# Editing a nanobody against ribosomal protein bS6, trial by trial

The target is the small ribosomal subunit protein bS6 from Bacillota.

Target sequence: MKKYEVLYILANNLDEAAKEAQIAKYEAIVTNAGGEVTTTKWGVKKLAYPINFKSEGYYVLTEFTANADLPLEIERQMRIAKDEVLRFMIVAKD

Starting nanobody, numbered sequentially like the target rather than by an antibody scheme: QVQLVETGGGLVQAGGSLRLSCVASGGTFRIYSMGWFRQAPGKERDFVAGILWSGGSTYYQDSVKGRFTISRDNAKNTVYLQMNSLKPEDTAVYYCKALFSTSRNPNVRTSVWGRGTLVTVSS

The two are predicted to dock like this:
Amino acid sequence: MKKYEVLYILANNLDEAAKEAQIAKYEAIVTNAGGEVTTTKWGVKKLAYPINFKSEGYYVLTEFTANADLPLEIERQMRIAKDEVLRFMIVAKD
Amino acid sequence: QVQLVETGGGLVQAGGSLRLSCVASGGTFRIYSMGWFRQAPGKERDFVAGILWSGGSTYYQDSVKGRFTISRDNAKNTVYLQMNSLKPEDTAVYYCKALFSTSRNPNVRTSVWGRGTLVTVSS
Repeated sequence: MKKYEVLYILANNLDEAAKEAQIAKYEAIVTNAGGEVTTTKWGVKKLAYPINFKSEGYYVLTEFTANADLPLEIERQMRIAKDEVLRFMIVAKD
Repeated sequence: QVQLVETGGGLVQAGGSLRLSCVASGGTFRIYSMGWFRQAPGKERDFVAGILWSGGSTYYQDSVKGRFTISRDNAKNTVYLQMNSLKPEDTAVYYCKALFSTSRNPNVRTSVWGRGTLVTVSS
């Protein structure tokens, strides 16, 4: 397994339960595949430019281990959740 | 330091049932999910079932759907795996896994594995 990270921005107008549901979904994709996760909630930050007419977002960093196919599935799920996930970036760490 | 302890493994005949338990303990922590994996001799550790701690959403490997049921007791920090209609192919060491945060770092979640419990299903 290789090490990855995903930094993603949740719409800040989501309530706390909806934010947690999004975080839990992506964590479950990794943990159910046998990968290790570490999720750090960075919280509300101003965006460098507005996305969907929003100037703030809720930033989450998830570091994880996975086989190479799993980052593609996380990306696919985040693209489907376009109303909840404003932006994401997945980077291989090693 | 959170530790997971699995119990309930043993020898059972095909068609039989077992119930596994996994208890999380060690300090002050919050659980976000727990799950079960299994490792047969010479194979990699495979996902069996998982459960989210809030809301209780469950996930199953296709080969165990309808036979295995994952459940939780939030007050006891315990996850269960009810295994029915057991087959020789279910023979493995079963591992518990938890995703948690400690009160020291509540914004950081990480995972830990248990030591495992052996399940042997005889013909």

The structures and outcomes below are a prediction model's reading of the interface; none of them was measured at the bench.

## Trial 1: R109P and T110Q

Both edits fell in CDR3. In the starting design, R109 formed salt bridges with the target's helix residues E20 and E27, while its backbone hydrogen-bonded with the backbone of strand residue T39. It also packed against T39 and sat near K41, a like charge. Its neighbor T110 hydrogen-bonded to the target's T38.

The pair scored far below the starting design, which remained the best design so far. The model found no dependable placement for the variant, so the new contacts can't be read. A likely factor is that proline carries no charge to answer the two glutamates, though T110Q changed at the same time.

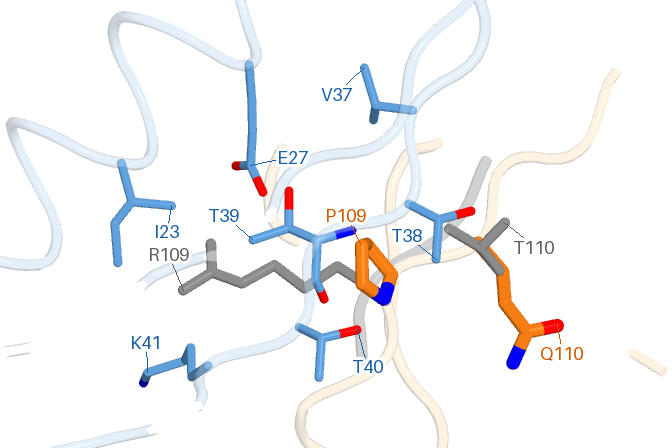
R109P and T110Q laid onto the earlier design's pose, with the old side chains in gray, the new ones in orange and target residues including E27, T38 and T39 in blue. Here and below, any dashes link polar atoms that lie close in one sampled model; the text goes by what most predictions agree on, which may be fewer bonds.

## Trial 2: L52D and V108L

L52, in CDR2, made only marginal contact with the target's helix residues A24 and A28. V108, in CDR3, packed against T40 on the target's strand. The edits put an acid at 52 and a larger nonpolar side chain at 108.

Predicted binding was far weaker, and the starting design stayed in place. No trustworthy pose emerged. Aspartate's negative charge probably suits the neighborhood of two alanines poorly, but the added bulk at 108 could have contributed just as well.

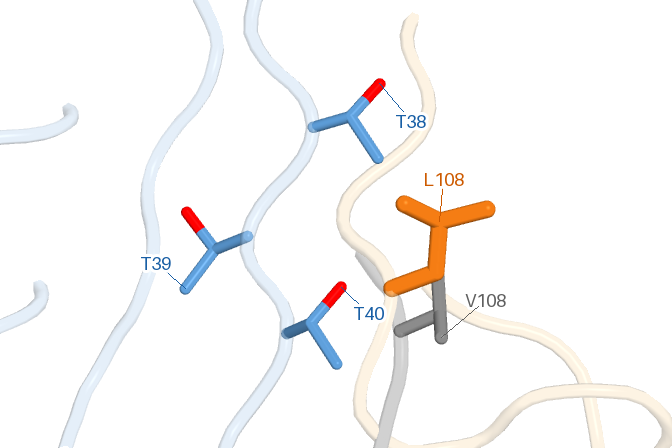
V108L laid onto the earlier design's pose, beside the target's T38, T39 and T40.

## Trial 3: L99I and N107T

L99 packed on the target's E27 and V37, bridging helix and strand from CDR3. Further along the same loop, N107 packed on K41 and shared a backbone-to-backbone hydrogen bond with it. L99I kept a nonpolar side chain of the same size but a different shape; N107T brought in a smaller polar one.

This variant ranked far lower and was not carried forward. With its placement uncertain, the contacts don't show which edit did the damage. The smaller threonine may have covered K41 less well, but that is only a guess.

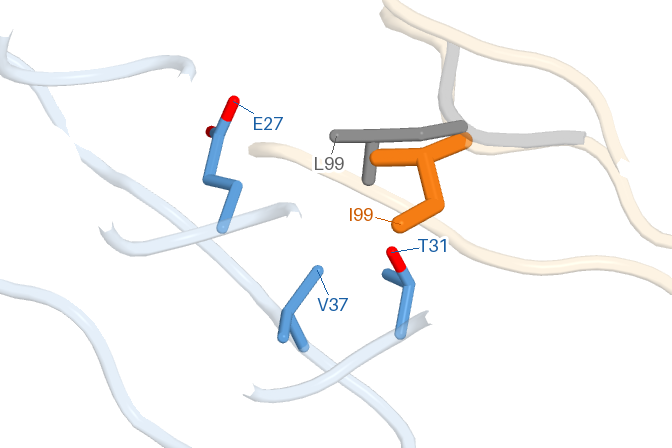
L99I laid onto the earlier design's pose, near the target's E27, T31 and V37.

## Trial 4: G55D and R109Y

G55, in CDR2, had no steady contact with the target. R109 held its salt bridges to E20 and E27, along with its backbone pairing and packing at T39. The edits added an acid at 55 and swapped the arginine for a neutral aromatic.

The pair was predicted to destabilize the complex severely, so the starting design remained the best so far. The model could not place the variant with confidence. Tyrosine can pack and hydrogen-bond, but it has no positive charge to offer two glutamates, which is the likelier problem. G55D can't be cleared from this trial alone.

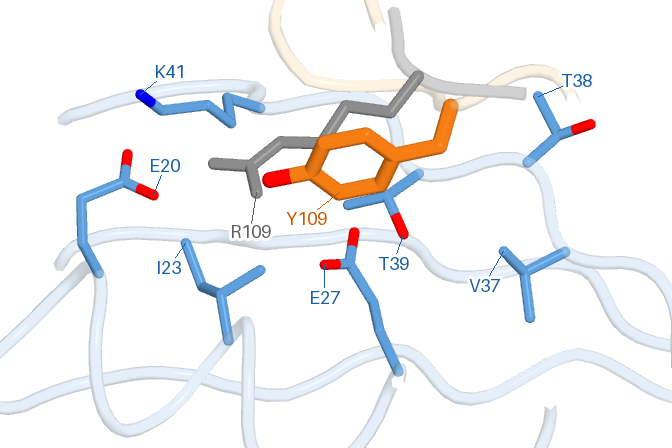
R109Y laid onto the earlier design's pose, with the target's E20, E27, T39 and K41 among the residues drawn.

## Trial 5: L99F and R109Y

Here R109Y came with a different partner. L99 again started out packed on the target's E27 and V37, and R109 paired with E20 and E27. L99F replaced a medium-sized nonpolar side chain with a bulky aromatic.

The result ranked far below the best design so far, which was kept. Once more there was no reliable pose to inspect. Losing the arginine's charge is a reasonable explanation, and phenylalanine's extra bulk at 99 may have added to it; the two can't be separated.

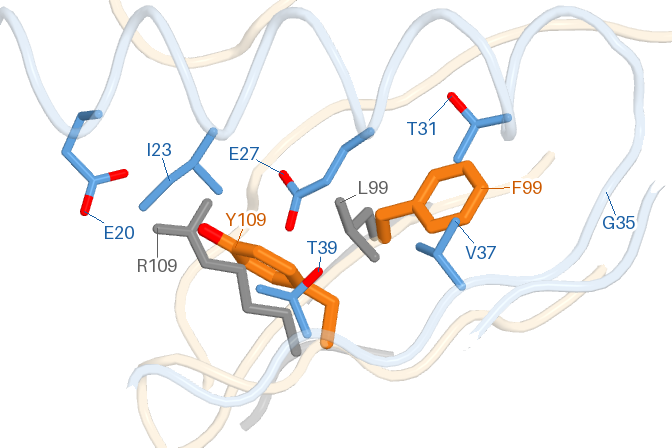
R109Y and L99F laid onto the earlier design's pose, facing target residues including E20, E27, V37 and T39.

## Trial 6: L99V and V108I

Both edits were conservative. L99, packed on the target's E27 and V37, became the smaller valine, while V108, packed on T40, became the slightly larger isoleucine.

Even so, predicted binding was far weaker, and the best design so far did not change. The modelled placement was too uncertain to yield contacts. Polarity and charge were untouched, so size and shape are what remain as an explanation: less reach at 99, more bulk at 108, or both.

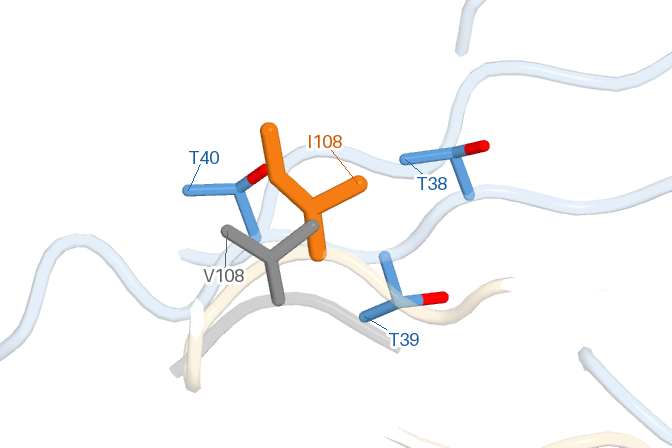
V108I laid onto the earlier design's pose, by the target's T38, T39 and T40.

## Trial 7: L52W and V108K

L52 was still only grazing the target's A24 and A28, and V108 was still packed on T40. The edits introduced a large aromatic in CDR2 and a long, positively charged side chain in CDR3.

The variant scored far lower and was set aside, with no dependable pose. Lysine puts a charge where a compact nonpolar side chain had packed, a plausible cause. Tryptophan's size beside the helix may matter too.

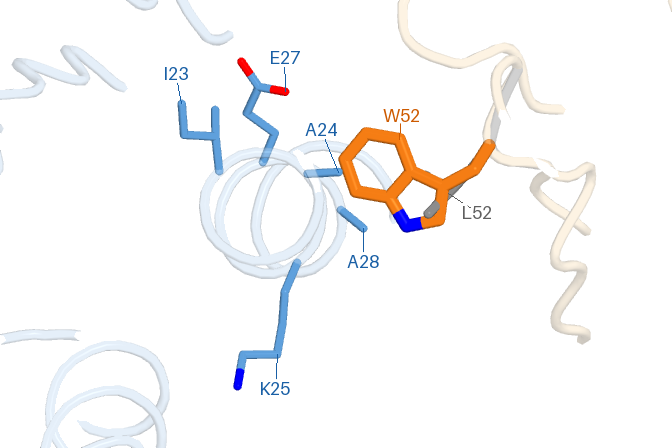
L52W laid onto the earlier design's pose, near target residues including A24, E27 and A28.

## Trial 8: Y59R and S111N

Y59, in CDR2, packed on the target's helix residue A28. S111, late in CDR3, hydrogen-bonded to E36 on the target's strand. The edits brought a long, charged side chain to 59 and a larger amide to 111.

This pair ranked higher than the starting design and became the best design so far. R59 packed on the target's N32 instead of A28. N111 packed on E36, and its side chain hydrogen-bonded to the backbone of V37. Elsewhere, T110 began to pack on T38, while R109 lost its packing on T39. Asparagine's larger polar side chain probably helped it engage the strand, though the share owed to each edit is unknown.

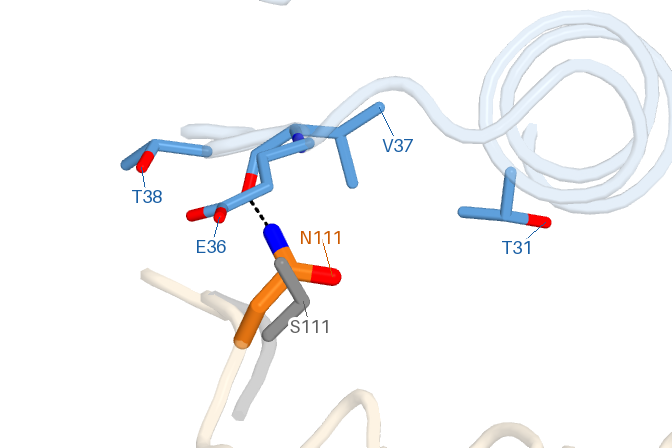
S111N beside the target's T31, E36, V37 and T38.

## Trial 9: T102P and R109Y

T102, in CDR3, had no steady contact with the target. R109 still held E20 and E27 through salt bridges and T39 through its backbone. The edits were made on the new best design, with R59 and N111 in place.

Predicted binding dropped sharply, so the trial 8 design was kept. The model again lacked a confident pose. The neutral tyrosine leaves both glutamates without their charged partner, which fits the result. Proline at 102 could also have stiffened the loop.

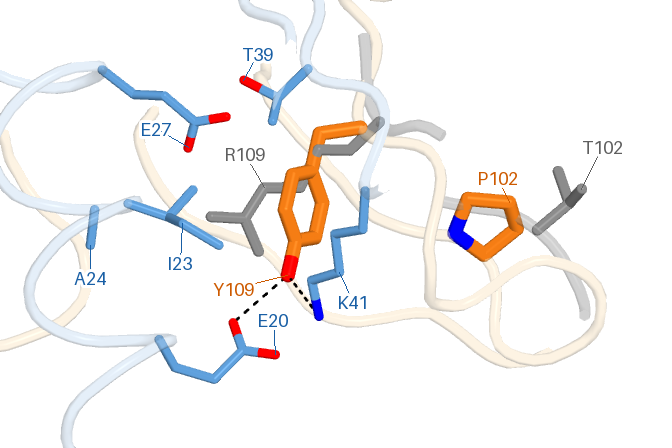
R109Y and T102P, with target residues including E20, E27, T39 and K41.

## Trial 10: N107D and R109F

N107 packed on the target's K41 and paired with it backbone to backbone. R109 kept its salt bridges and its backbone bond to T39. One edit put a negative charge near K41; the other replaced a positive charge with a nonpolar aromatic.

The variant ranked far lower and was dropped. No reliable contacts could be read. An acid near a lysine looks reasonable on charge alone, so the likelier weakness is phenylalanine, which cannot form a salt bridge with E20 or E27.

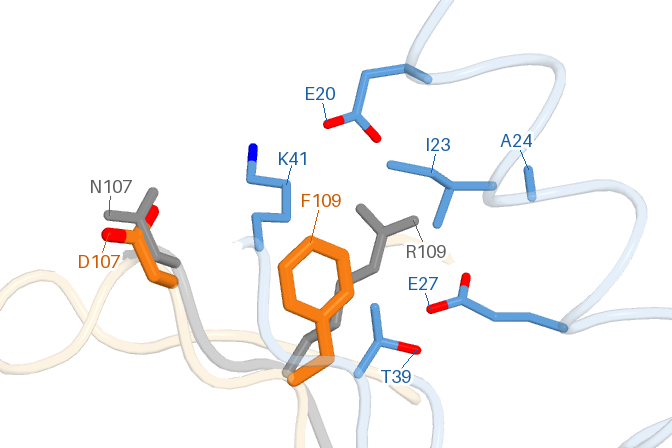
R109F and N107D laid onto the earlier design's pose, near the target's E20, E27, T39 and K41, among others.

## Trial 11: R59Y and L99I

R59, packed on the target's N32, went back to the starting design's tyrosine. L99, packed on E27 and V37, became isoleucine, an edit already seen in trial 3 alongside N107T.

This time the complex was predicted to be more stable, and the variant became the best design so far. Y59 returned to A28, while I99 made only light contact with E27, T31 and V37. L52 now packed on A24 and N111 hydrogen-bonded to E36, but framework residue F37 lost its packing on G34. An aromatic may suit the alanine surface better than a charged side chain. I99's own contacts don't explain the gain.

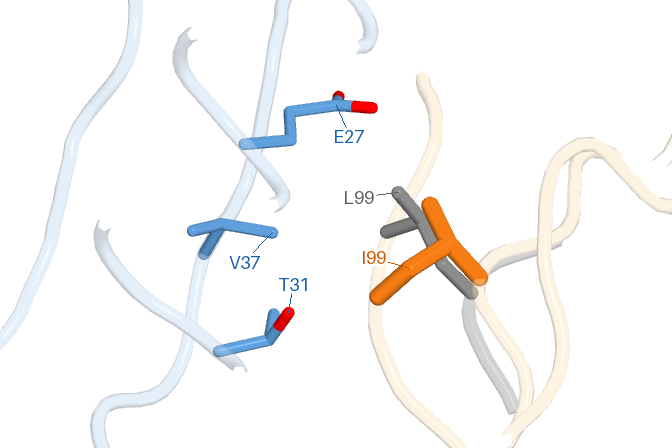
L99I near the target's E27, T31 and V37.

## Trial 12: Y32F and V108I

Y32, in CDR1, lightly touched the target's E20, and V108 packed on T40. Y32F removed a hydroxyl; V108I added a little nonpolar bulk.

The pair scored below the best design so far, which stood. The contacts barely moved: F32 still brushed E20 and I108 still packed on T40. They therefore don't account for the drop, although losing a polar group near a glutamate could have played a part.

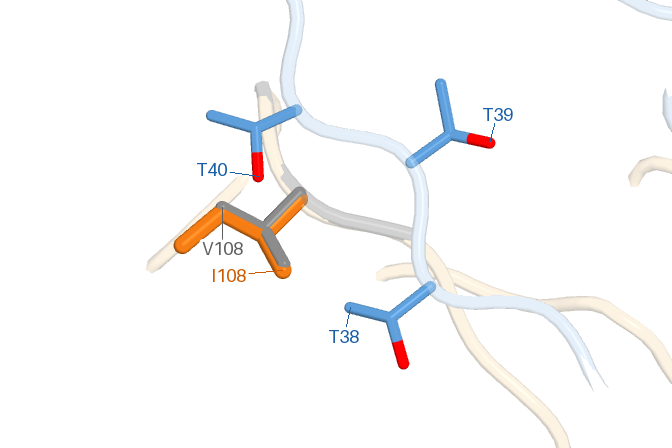
V108I beside the target's T38, T39 and T40.

## Trial 13: L52F and K97I

L52 packed on the target's A24. In CDR3, the side chain of K97 hydrogen-bonded to the backbone of G35, in the loop between the target's helix and strand. Both edits introduced nonpolar side chains, one of them aromatic.

The variant was predicted to bind far more weakly and was not carried forward, despite a fuller set of contacts. F52 packed on A24 and A28, I97 packed on T31, and F37 packed on T31, N32 and G34. Isoleucine's side chain cannot hydrogen-bond to G35, and that loss may have outweighed the added packing.

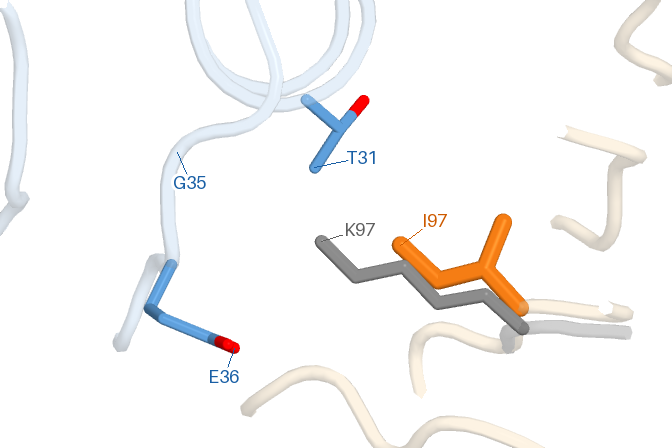
K97I by the target's T31, G35 and E36.

## Trial 14: I99L and R109Q

I99, in light contact with the target's E27, T31 and V37, returned to leucine. R109, which by now also packed on I23 beside its salt bridges and backbone bond, became glutamine.

The result ranked far lower, leaving the trial 11 design in place. No dependable pose was available. Glutamine is polar but uncharged, so it can't replace the salt bridges to E20 and E27. That makes it the stronger suspect, since leucine had already served at 99 in earlier best designs.

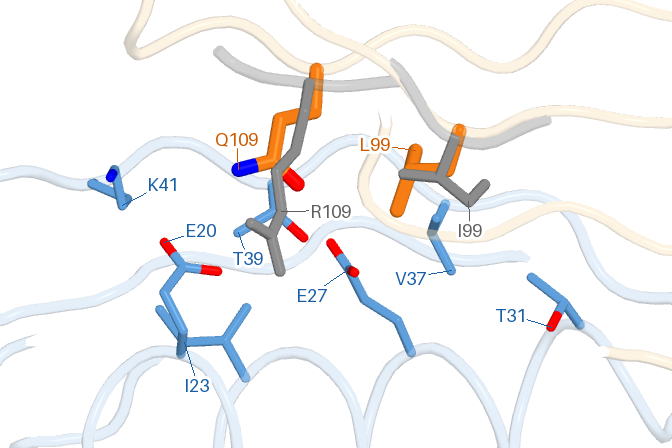
R109Q and I99L laid onto the earlier design's pose, with the target's E20, E27, V37 and T39 among the residues drawn.

## Trial 15: L52V and R109L

L52 packed on the target's A24, and R109 combined its salt bridges with packing on I23. Valine shortened the first side chain; leucine made the second nonpolar.

Predicted binding was again much weaker, and the best design so far was unchanged. The pose was not reliable enough to show new contacts. Leucine might suit I23, but it offers nothing to the paired glutamates, a likely reason for the fall. The smaller side chain at 52 may have contributed.

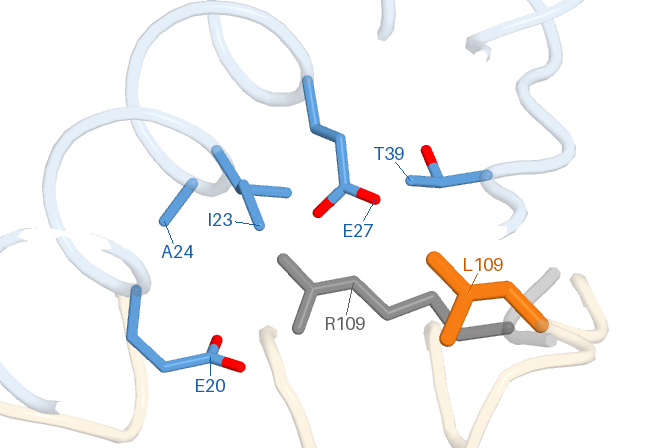
R109L laid onto the earlier design's pose, near target residues including E20, I23, E27 and T39.

## Trial 16: K97Q and I99Q

K97 hydrogen-bonded through its side chain to the backbone of the target's G35, and I99 lightly touched E27, T31 and V37. Both became glutamine.

The double edit ranked far below the best design so far and was discarded. The model had no confident placement for it. Glutamine can hydrogen-bond, but it is shorter than lysine and uncharged. At 99, it puts a polar group where every accepted residue had been nonpolar. Either change might be responsible.

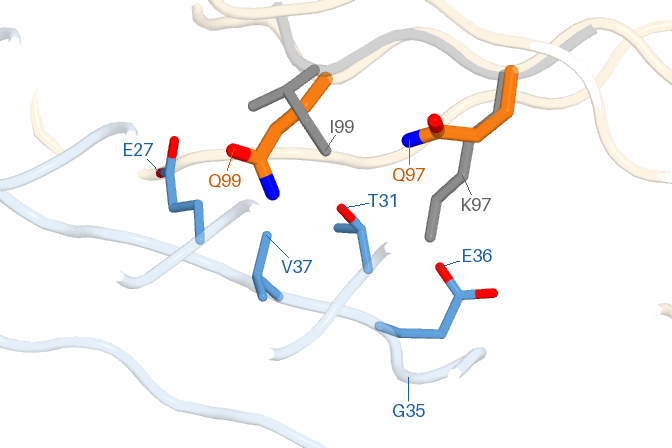
I99Q and K97Q laid onto the earlier design's pose, around the target's T31, G35, E36 and V37, among others.

## Trial 17: K97R and V108L

K97 still held the backbone of the target's G35, and V108 still packed on T40. Arginine kept the positive charge at 97, while V108L repeated an edit from trial 2.

The pair was predicted to destabilize the complex strongly, so the trial 11 design remained the best so far. Its pose was uncertain. Since charge was preserved at 97, the explanation may lie in arginine's different size and shape, in leucine's extra bulk at 108, or in both.

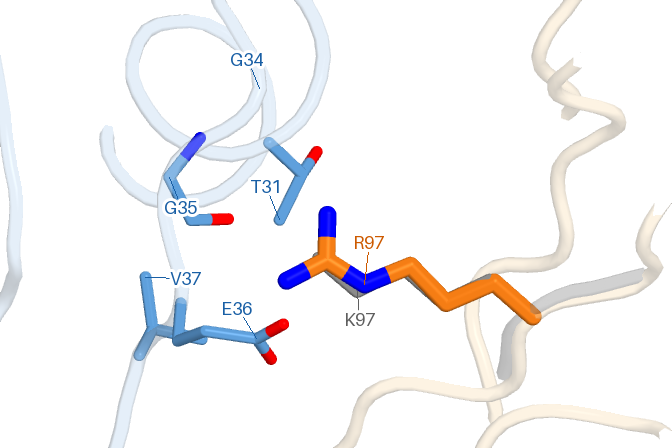
K97R laid onto the earlier design's pose, near target residues including G34, G35 and E36.

## Trial 18: G55D and Y59F

G55 had no steady contact with the target, and Y59 packed on A28. G55D had appeared before, in trial 4 with R109Y. Y59F kept the aromatic ring and removed its hydroxyl.

The variant scored above the trial 11 design and replaced it as the best design so far. D55 still made no steady contact, whereas F59 packed on both A28 and N32. A less polar ring may suit this patch of helix, but the contacts can't rule out a contribution from D55.

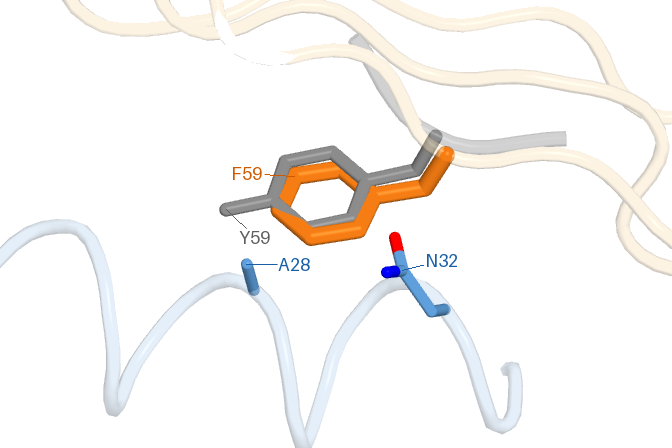
Y59F against the target's A28 and N32.

## The final design

The trial 18 design was the overall best, ranking far above the starting point. It differs from the start by G55D, Y59F, L99I and S111N.

Final nanobody: QVQLVETGGGLVQAGGSLRLSCVASGGTFRIYSMGWFRQAPGKERDFVAGILWSDGSTFYQDSVKGRFTISRDNAKNTVYLQMNSLKPEDTAVYYCKAIFSTSRNPNVRTNVWGRGTLVTVSS

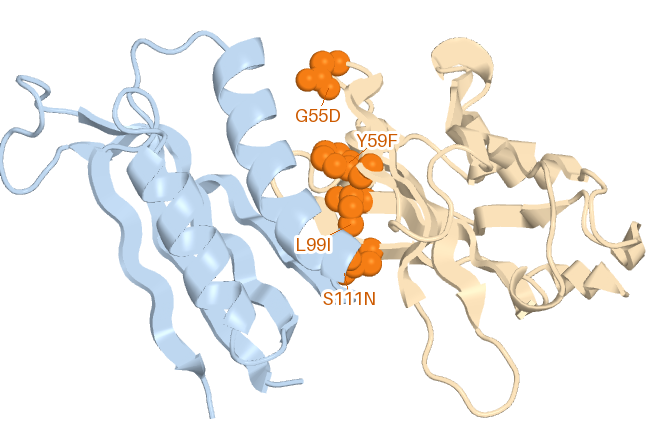
The whole final complex, with the target in pale blue, the binder in pale orange and the side chains that differ from the start shown as orange spheres.

## What this target wants from a binder

The predictions favor a CDR3 that runs along the target's strand from E36 to K41 while reaching back to its helix. R109 looks central: its positive charge faces E20 and E27, and every variant that replaced it, with proline, tyrosine, phenylalanine, glutamine or leucine, fell far behind. Each had a second edit, so the case is strong but not isolated.

Position 97 appears to want lysine, whose side chain reaches the backbone of G35; isoleucine, glutamine and arginine all came with large losses. Position 108 favors compact valine against T40, since leucine, isoleucine and lysine never appeared in an improved design. N107, paired with K41, is best left alone on the present evidence. At 111, a side chain that hydrogen-bonds to the strand is favored, and asparagine engaged both E36 and V37.

Around the helix, a nonpolar aromatic at 59 suits A28 and N32, although arginine was also part of one improvement. Leucine is the safest choice at 52, near A24. Position 99 accepted leucine and isoleucine, but not valine, phenylalanine or glutamine in the pairs tried.

The main things to avoid are losing the charge at 109, adding bulk at 108 and giving up the lysine at 97. More contacts alone are no guarantee, as trial 13 showed. Because every trial paired two edits, single-edit variants would be the natural way to test these lessons.